User: The target is the antitoxin VbhA domain-containing protein from Clostridioides.

Target sequence: MEEYLIKNTTKEQRREFVNGALAIGSIDSREPELDVKKLMDEYVDGNKELEDVRIEIIKLYERKYNVKKEN

Starting nanobody, numbered sequentially: QVQLQESGGGLEQAGDSLRLSCAASGLTSGFIVDGWFRQAPGKEREFVAYIDSFFDRTYYTNSVKGRFTISRDNAKNTVYLQMNSLKPEDTAVYYCARKRITRGNVLTEEYFYWGQGTQVTVSS

In silico complex, binder last:
Amino acid sequence: MEEYLIKNTTKEQRREFVNGALAIGSIDSREPELDVKKLMDEYVDGNKELEDVRIEIIKLYERKYNVKKEN
Amino acid sequence: QVQLQESGGGLEQAGDSLRLSCAASGLTSGFIVDGWFRQAPGKEREFVAYIDSFFDRTYYTNSVKGRFTISRDNAKNTVYLQMNSLKPEDTAVYYCARKRITRGNVLTEEYFYWGQGTQVTVSS
Repeated sequence: MEEYLIKNTTKEQRREFVNGALAIGSIDSREPELDVKKLMDEYVDGNKELEDVRIEIIKLYERKYNVKKEN
Repeated sequence: QVQLQESGGGLEQAGDSLRLSCAASGLTSGFIVDGWFRQAPGKEREFVAYIDSFFDRTYYTNSVKGRFTISRDNAKNTVYLQMNSLKPEDTAVYYCARKRITRGNVLTEEYFYWGQGTQVTVSS
């Protein structure tokens, strides 16, 4: 979505979105929540586009649940 | 402009199941939250469930957890509320609503688009 691109946003707008998205979060484990916050901060700071961060977060959750199934 | 329309309400007996649909027409730019709210006679409209398009995560008010399931079909631009194990206390007009991702997903005043409502009546 082009409206979220770093070039089309300010740092404040990116922070506001991230705060809203994290407030949607369900009950989260401390480790994955911290990792999610760090990834979203890369978008806020202008280092990674939002869709790339979203994909990384989804992969993080998939790896976590797959490990849990090993027993 | 986005328009929302609920369907699937009706008269059910306690213990029955019912699925509500919320069809959206028009395009909504950006990531969104879709929610279901309900209003019983003489009460304020209350949050039931929401689903977001960014994480695809769901949340439910405590009185419906384990009984209701919210889901979304992106191809049909439609949000569903599957209601199982219905109770007389679930009797209400059910509304779907949509907003962009912000804080306040359980707050009615944060939602900008609303459907007209569909009546669900559950008799004992």

Advisor: Every structure and binding effect discussed here is inferred by computation rather than observed.

User: What happens with Phe54→Met and Asn105→Phe in the nanobody?

Advisor: Phe54, in CDR2, nestles among target Phe17, Ala21, Met40, Leu50 and Arg54, while Asn105, in CDR3, grazes target Ile24. The variant is far inferior by the score and cannot be placed reliably. Flexible methionine may fill that largely hydrophobic patch poorly, though either swap could be responsible.

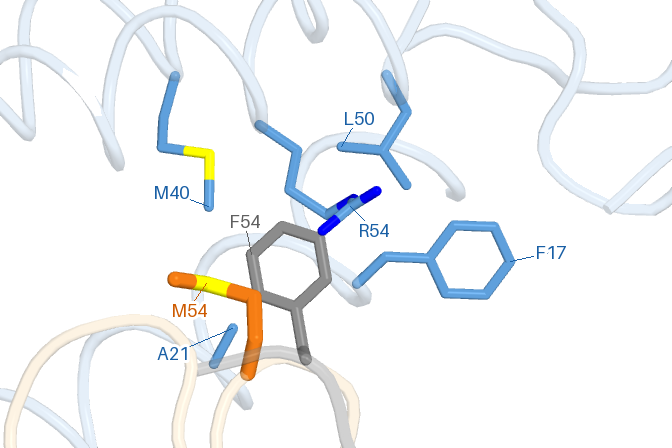
Phe54→Met near target Phe17, Ala21, Met40, Leu50 and Arg54, with the old side chain gray, the new orange and target residues blue. Each close-up shows one of several predicted models, with close polar atoms joined by dashes; the text follows the consensus of the predictions, so the two can differ.

User: What about Tyr59→Lys with Ile101→Ala?

Advisor: Tyr59, in CDR2, brushes target Gly25, Ser26 and Ile27; Ile101, in CDR3, covers target Phe17, Gly20, Ala21 and Ile24. The pair is expected to hurt greatly, leaving the binding position uncertain. Alanine probably covers too little of that nonpolar surface, but lysine may contribute.

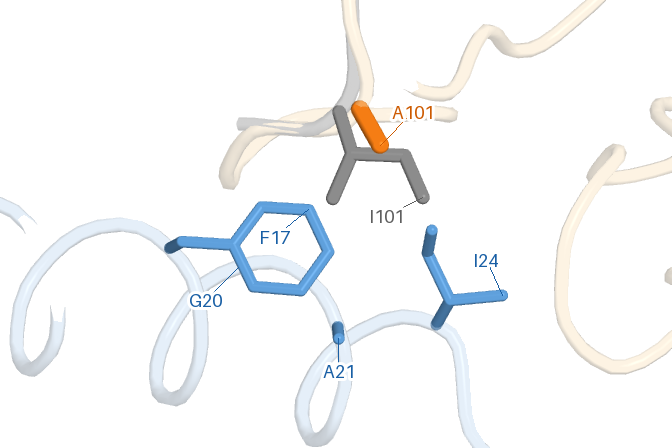
Ile101→Ala, overlaid on the earlier pose, with target Phe17, Gly20, Ala21 and Ile24.

User: And Tyr59→Phe with Asn105→Ile?

Advisor: Both original residues touch the target lightly, around Gly25 and at Ile24 respectively. The calculation disfavors this variant, and no dependable pose emerges. Each swap removes a polar group, but such faint contacts do not explain the loss.

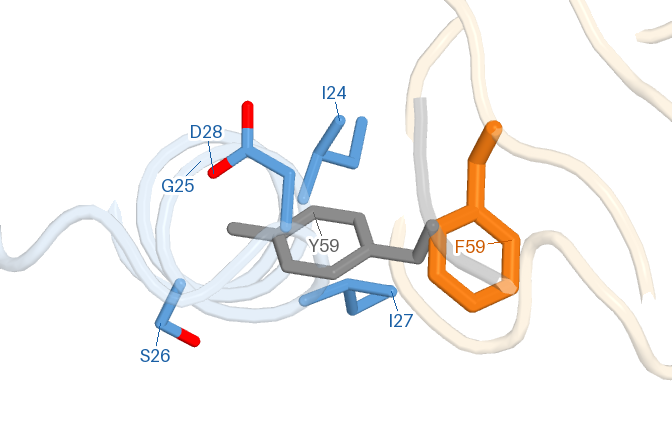
Tyr59→Phe beside target Ile24 through Asp28.

User: How do Asp52→Tyr and Phe54→Tyr fare?

Advisor: Asp52, in CDR2, rests against target Ile24. Phe54 occupies its hydrophobic patch and hydrogen-bonds through its backbone to target Arg54. These swaps are predicted to destabilize the complex severely, with no clear arrangement. A ring at 52 could crowd the interface, or a hydroxyl at 54 could be costly to bury.

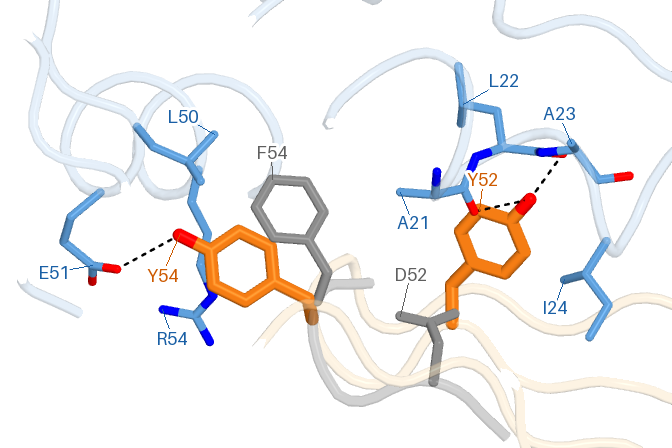
Phe54→Tyr and Asp52→Tyr near target Ala21, Ile24, Leu50 and Arg54.

User: What do Phe55→Leu and Val106→Pro do?

Advisor: Phe55, in CDR2, contacts target Ala21 and Ile57; Val106, in CDR3, has no consistent partner. The variant is favored by the calculation and becomes the best design so far. The pose shifts: Leu55 keeps only target Ile57, Pro106 meets target Ala23 and Ile24, and binder Phe47 and Leu107 reach target Ile27. Proline may stiffen the loop and leucine allow closer seating, though their effects cannot be separated.

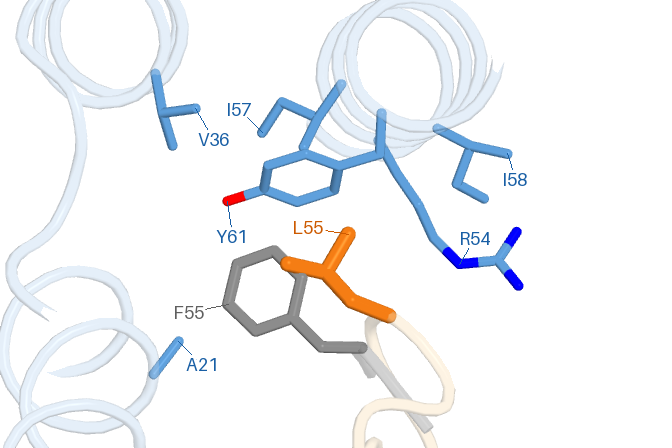
Phe55→Leu near target Ala21, Ile57, Ile58 and Tyr61.

User: From there, what about Phe31→Ser and Tyr59→Val?

Advisor: Phe31, in CDR1, lies against target Tyr4, Phe17, Leu50 and Arg54. Tyr59 now contacts target Ile24, Gly25, Ile27 and Arg30. The combination is expected to hurt badly, and its placement is unresolved. Losing two aromatic rings probably strips away much of the packing.

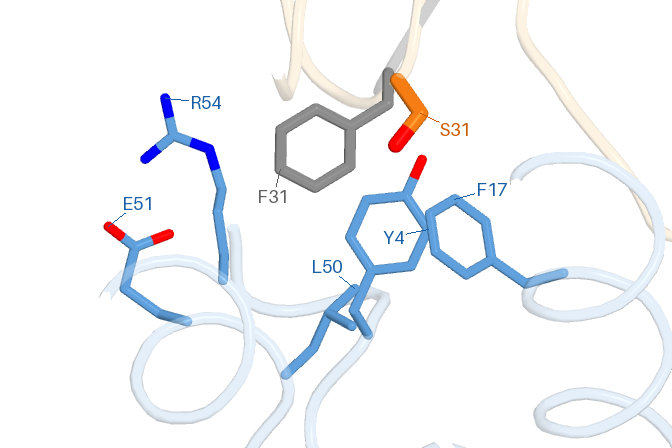
Phe31→Ser, overlaid on the earlier pose, with target Tyr4, Phe17, Leu50 and Arg54.

User: And Gly30→Arg alone?

Advisor: Gly30, in CDR1, skims target Met1, Glu3 and Tyr4. Arginine is strongly disfavored by the calculation and yields no trustworthy pose. Despite the nearby target glutamate, this position may need glycine's small size or backbone freedom.

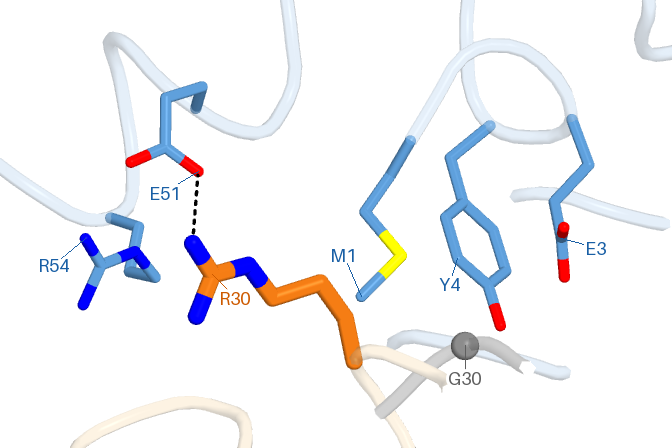
Gly30→Arg near target Met1, Glu3 and Tyr4.

User: What if Asp52→Ser accompanies Leu55→Phe?

Advisor: Asp52 leans on target Ile24, and Leu55 on target Ile57. By the score, the result is far inferior. Phe55 retains that contact, but Ser52 only grazes its partner. The pose moves, and binder Ile101, Pro106 and Leu107 lose target Gly20, Ala23 and Ile27 respectively. This suggests that one or both CDR2 swaps affect how CDR3 sits.

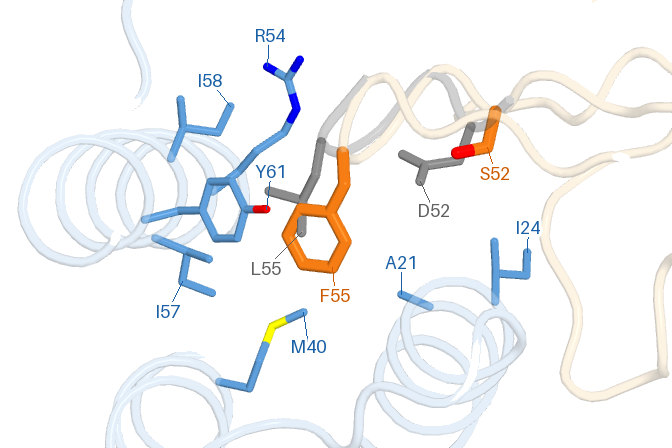
Leu55→Phe and Asp52→Ser near target Ala21, Ile24 and Ile57.

User: How about Phe54→Ile and Arg57→Phe?

Advisor: Phe54 sits in the patch around target Phe17 and Leu50. Arg57, in CDR2, touches and hydrogen-bonds to target Tyr61, though it lies near the like charge of target Arg30. The prediction is a greatly destabilized complex of uncertain geometry. Relieving that repulsion may not compensate for losing the hydrogen bond or the flat ring at 54.

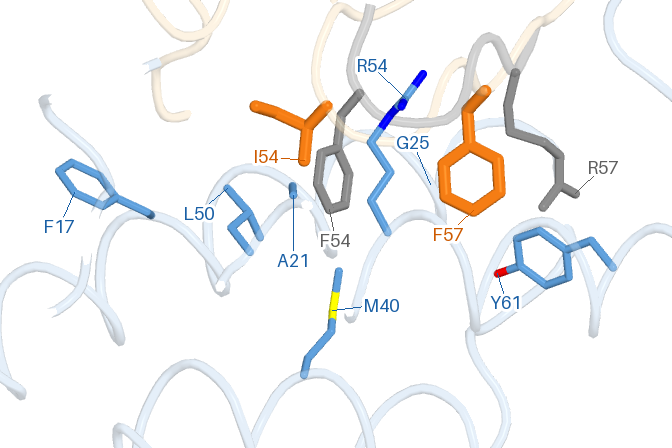
Phe54→Ile and Arg57→Phe near target Phe17, Ala21, Leu50 and Tyr61.

User: What does Gly104→Asn do?

Advisor: Gly104, in CDR3, makes no lasting target contact. The swap is expected to help and is carried forward. Asn104 just brushes target Gly20, too little to explain the gain, though it might restrain the loop.

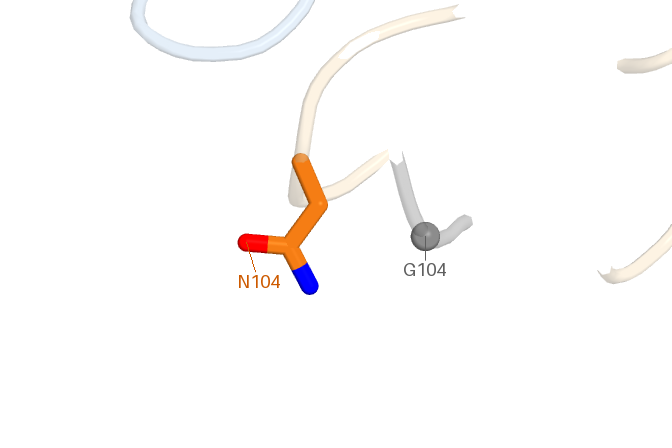
Gly104→Asn, with the old binder overlaid on the new pose and no target residue near enough to draw.

User: What about Tyr59→Asp with Asn105→Asp?

Advisor: Tyr59 now rests on target Ile27 and Asp28, while Asn105 has no regular partner. The variant is far inferior by the score, with no settled position. Aspartate at 59 would give up ring packing and could repel target Asp28, although the second added charge may also matter.

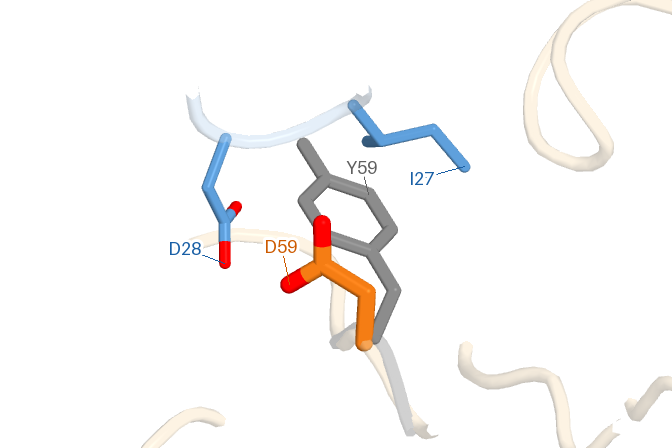
Tyr59→Asp, overlaid on the earlier pose, with target Ile27 and Asp28.

User: And Leu55→Gly with Tyr59→Ser?

Advisor: Leu55 contacts target Ile57, and Tyr59 covers target Ile27 and Asp28. The calculation heavily disfavors the pair and finds no convincing pose. Shrinking both side chains probably leaves those two target isoleucines poorly covered.

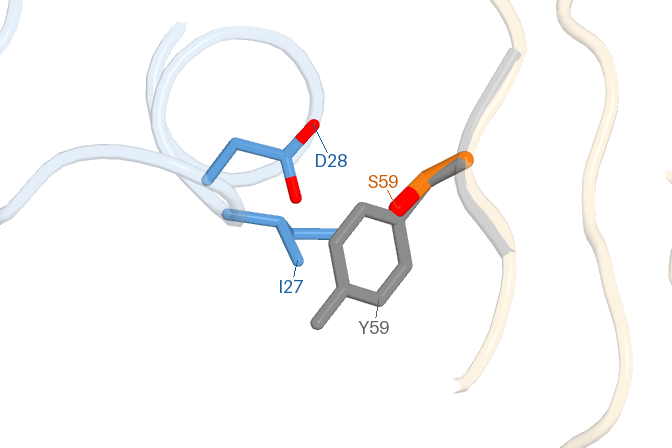
Tyr59→Ser, overlaid on the earlier pose, with target Ile27 and Asp28.

User: How do Val33→Ile and Phe112→Asp fare?

Advisor: Val33, in CDR1, touches target Ile24; Phe112, in CDR3, has no steady role at the interface. Together the swaps are predicted to stabilize the complex, giving the best design so far. Ile33 keeps the contact, and Asp112 makes none consistently. Binder Arg103 gains target Asn19, while Pro106 loses target Ile24. The larger isoleucine may fit more snugly, but neither swap is isolated.

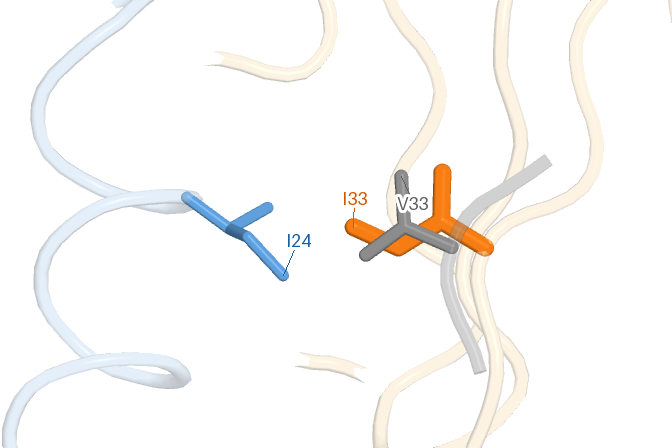
Val33→Ile beside target Ile24.

User: What happens with Arg103→Ser alone?

Advisor: Arg103, in CDR3, lies against target Asn19. Serine is expected to hurt substantially, and the binder's placement becomes unreliable. It is probably too short to keep that contact, and losing a positive charge may matter against this acidic target.

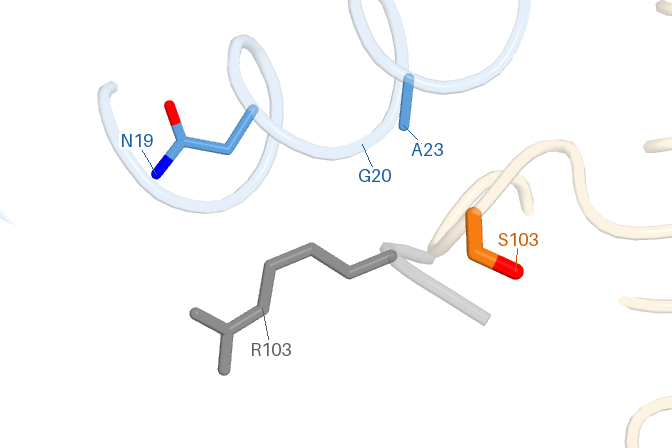
Arg103→Ser, overlaid on the earlier pose, with target Asn19, Gly20 and Ala23.

User: And Arg57→His with Arg100→Phe?

Advisor: Arg57 now hydrogen-bonds to the backbone of target Ala21 and touches target Ile24. Arg100, in CDR3, forms a salt bridge with target Glu3. This variant is far inferior by the score and lacks a credible pose. Phenylalanine cannot form the bridge, and histidine may not reach the backbone.

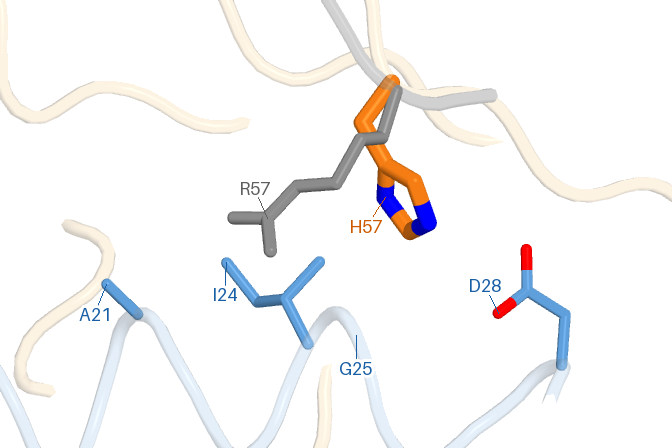
Arg57→His, overlaid on the earlier pose, with target Ala21, Ile24, Gly25 and Asp28.

User: What about Gly30→Asp and Arg100→Glu?

Advisor: Both original residues engage target Glu3, Gly30 by a backbone hydrogen bond and Arg100 by its salt bridge. The swaps are predicted to destabilize the complex sharply, leaving its arrangement unclear. Two new negative charges probably repel that glutamate, and losing glycine may again be costly.

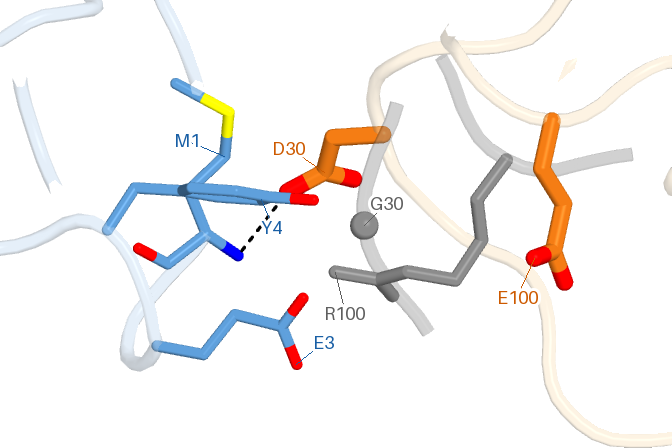
Gly30→Asp and Arg100→Glu near target Met1, Glu3 and Tyr4.

User: How does Tyr50→Glu with Ser53→Val compare?

Advisor: In CDR2, Tyr50 covers target Ile24 and Ile27 and hydrogen-bonds to the former's backbone, while Ser53 grazes target Arg54. The calculation strongly disfavors the variant and cannot position it with confidence. Glutamate likely suits the two isoleucines poorly; valine's share is unknown.

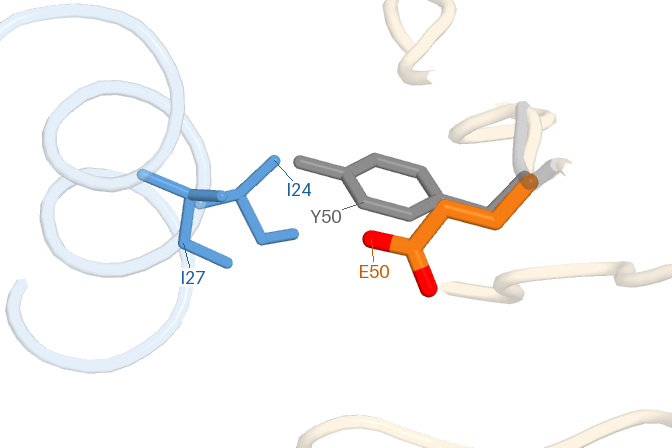
Tyr50→Glu, overlaid on the earlier pose, with target Ile24 and Ile27.

User: And Ser53→Gly with Phe54→Pro?

Advisor: Ser53 lightly meets target Arg54, to which binder Phe54 makes a backbone hydrogen bond while filling its patch. The pair is expected to hurt greatly, with no well-defined pose. Proline lacks the aromatic ring, and both swaps could reshape CDR2.

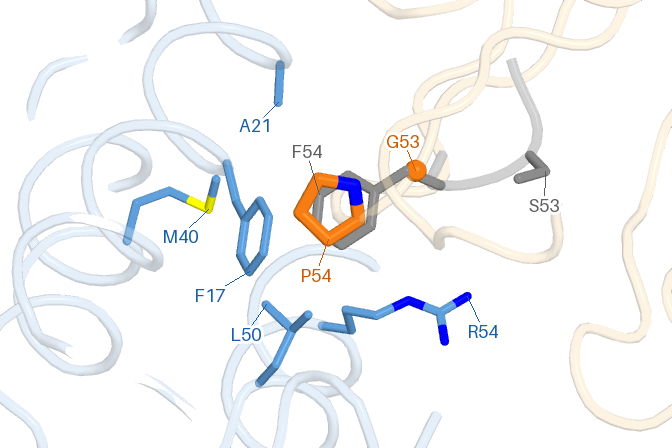
Phe54→Pro and Ser53→Gly near target Phe17, Ala21, Met40, Leu50 and Arg54.

User: What do Phe31→Leu and Arg100→Lys do?

Advisor: Phe31 contacts target Met1, Tyr4, Phe17, Leu50 and Arg54, and Arg100 pairs with target Glu3. The variant is far inferior by the score. Leu31 keeps only target Met1 and Tyr4, including a backbone hydrogen bond to the latter, and Lys100 loses the bridge. Binder Phe54 gains target Ile57, but both it and Ile101 lose target Phe17, and binder Ser29 loses its hydrogen bond to target Glu3. Hydrophobicity and charge apparently do not suffice without the right shape and reach.

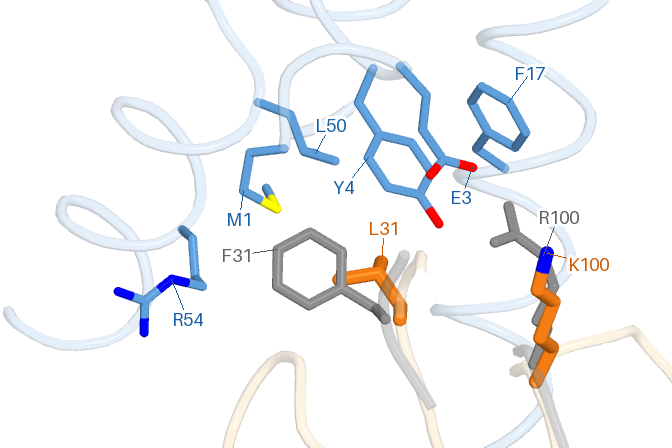
Phe31→Leu and Arg100→Lys near target Glu3, Tyr4, Phe17 and Leu50.

User: Which design is best overall?

Advisor: The one carrying Val33→Ile, Phe55→Leu, Gly104→Asn, Val106→Pro and Phe112→Asp. It is far superior to the start by the score, with moderate confidence in its predicted interface.

Final sequence: QVQLQESGGGLEQAGDSLRLSCAASGLTSGFIIDGWFRQAPGKEREFVAYIDSFLDRTYYTNSVKGRFTISRDNAKNTVYLQMNSLKPEDTAVYYCARKRITRNNPLTEEYDYWGQGTQVTVSS

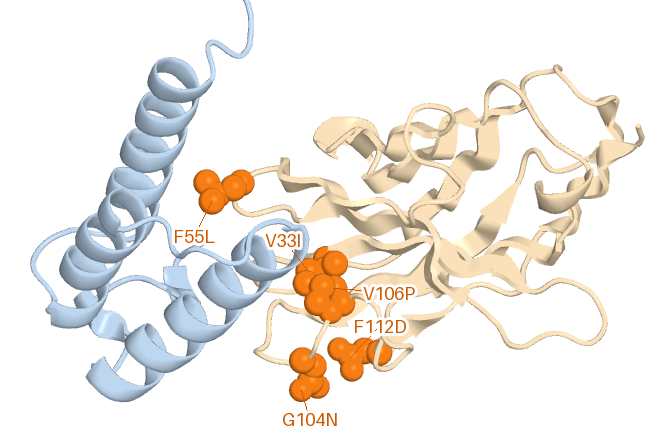
The whole final complex, with the target pale blue, the binder pale orange and changed side chains as orange spheres.

User: What does this target want from a binder?

Advisor: The predictions favor phenylalanines at binder positions 31 and 54, against the patch around target Phe17, Leu50 and Arg54, with Ile101 alongside. They favor nonpolar cover for target Ile24 and Ile27, supplied by binder Ile33, Tyr50, Tyr59, Pro106 and Leu107, and Leu55 against target Ile57. Binder Asp52 also stays against target Ile24, and asparagine is preferred to glycine at 104.

At the edges, the favored design uses long arginines: Arg100 for target Glu3, Arg57 for the backbone of target Ala21, and Arg103 for target Asn19. Binder Gly30 stays small and, with Ser29, hydrogen-bonds to target Glu3.

The calculations argue against replacing the contacting aromatics, shortening those arginines, adding bulk at 30, or putting acids beside target Glu3 or Asp28. Most of these preferences come from paired swaps, so the evidence for individual positions is clearest at 30, 103 and 104.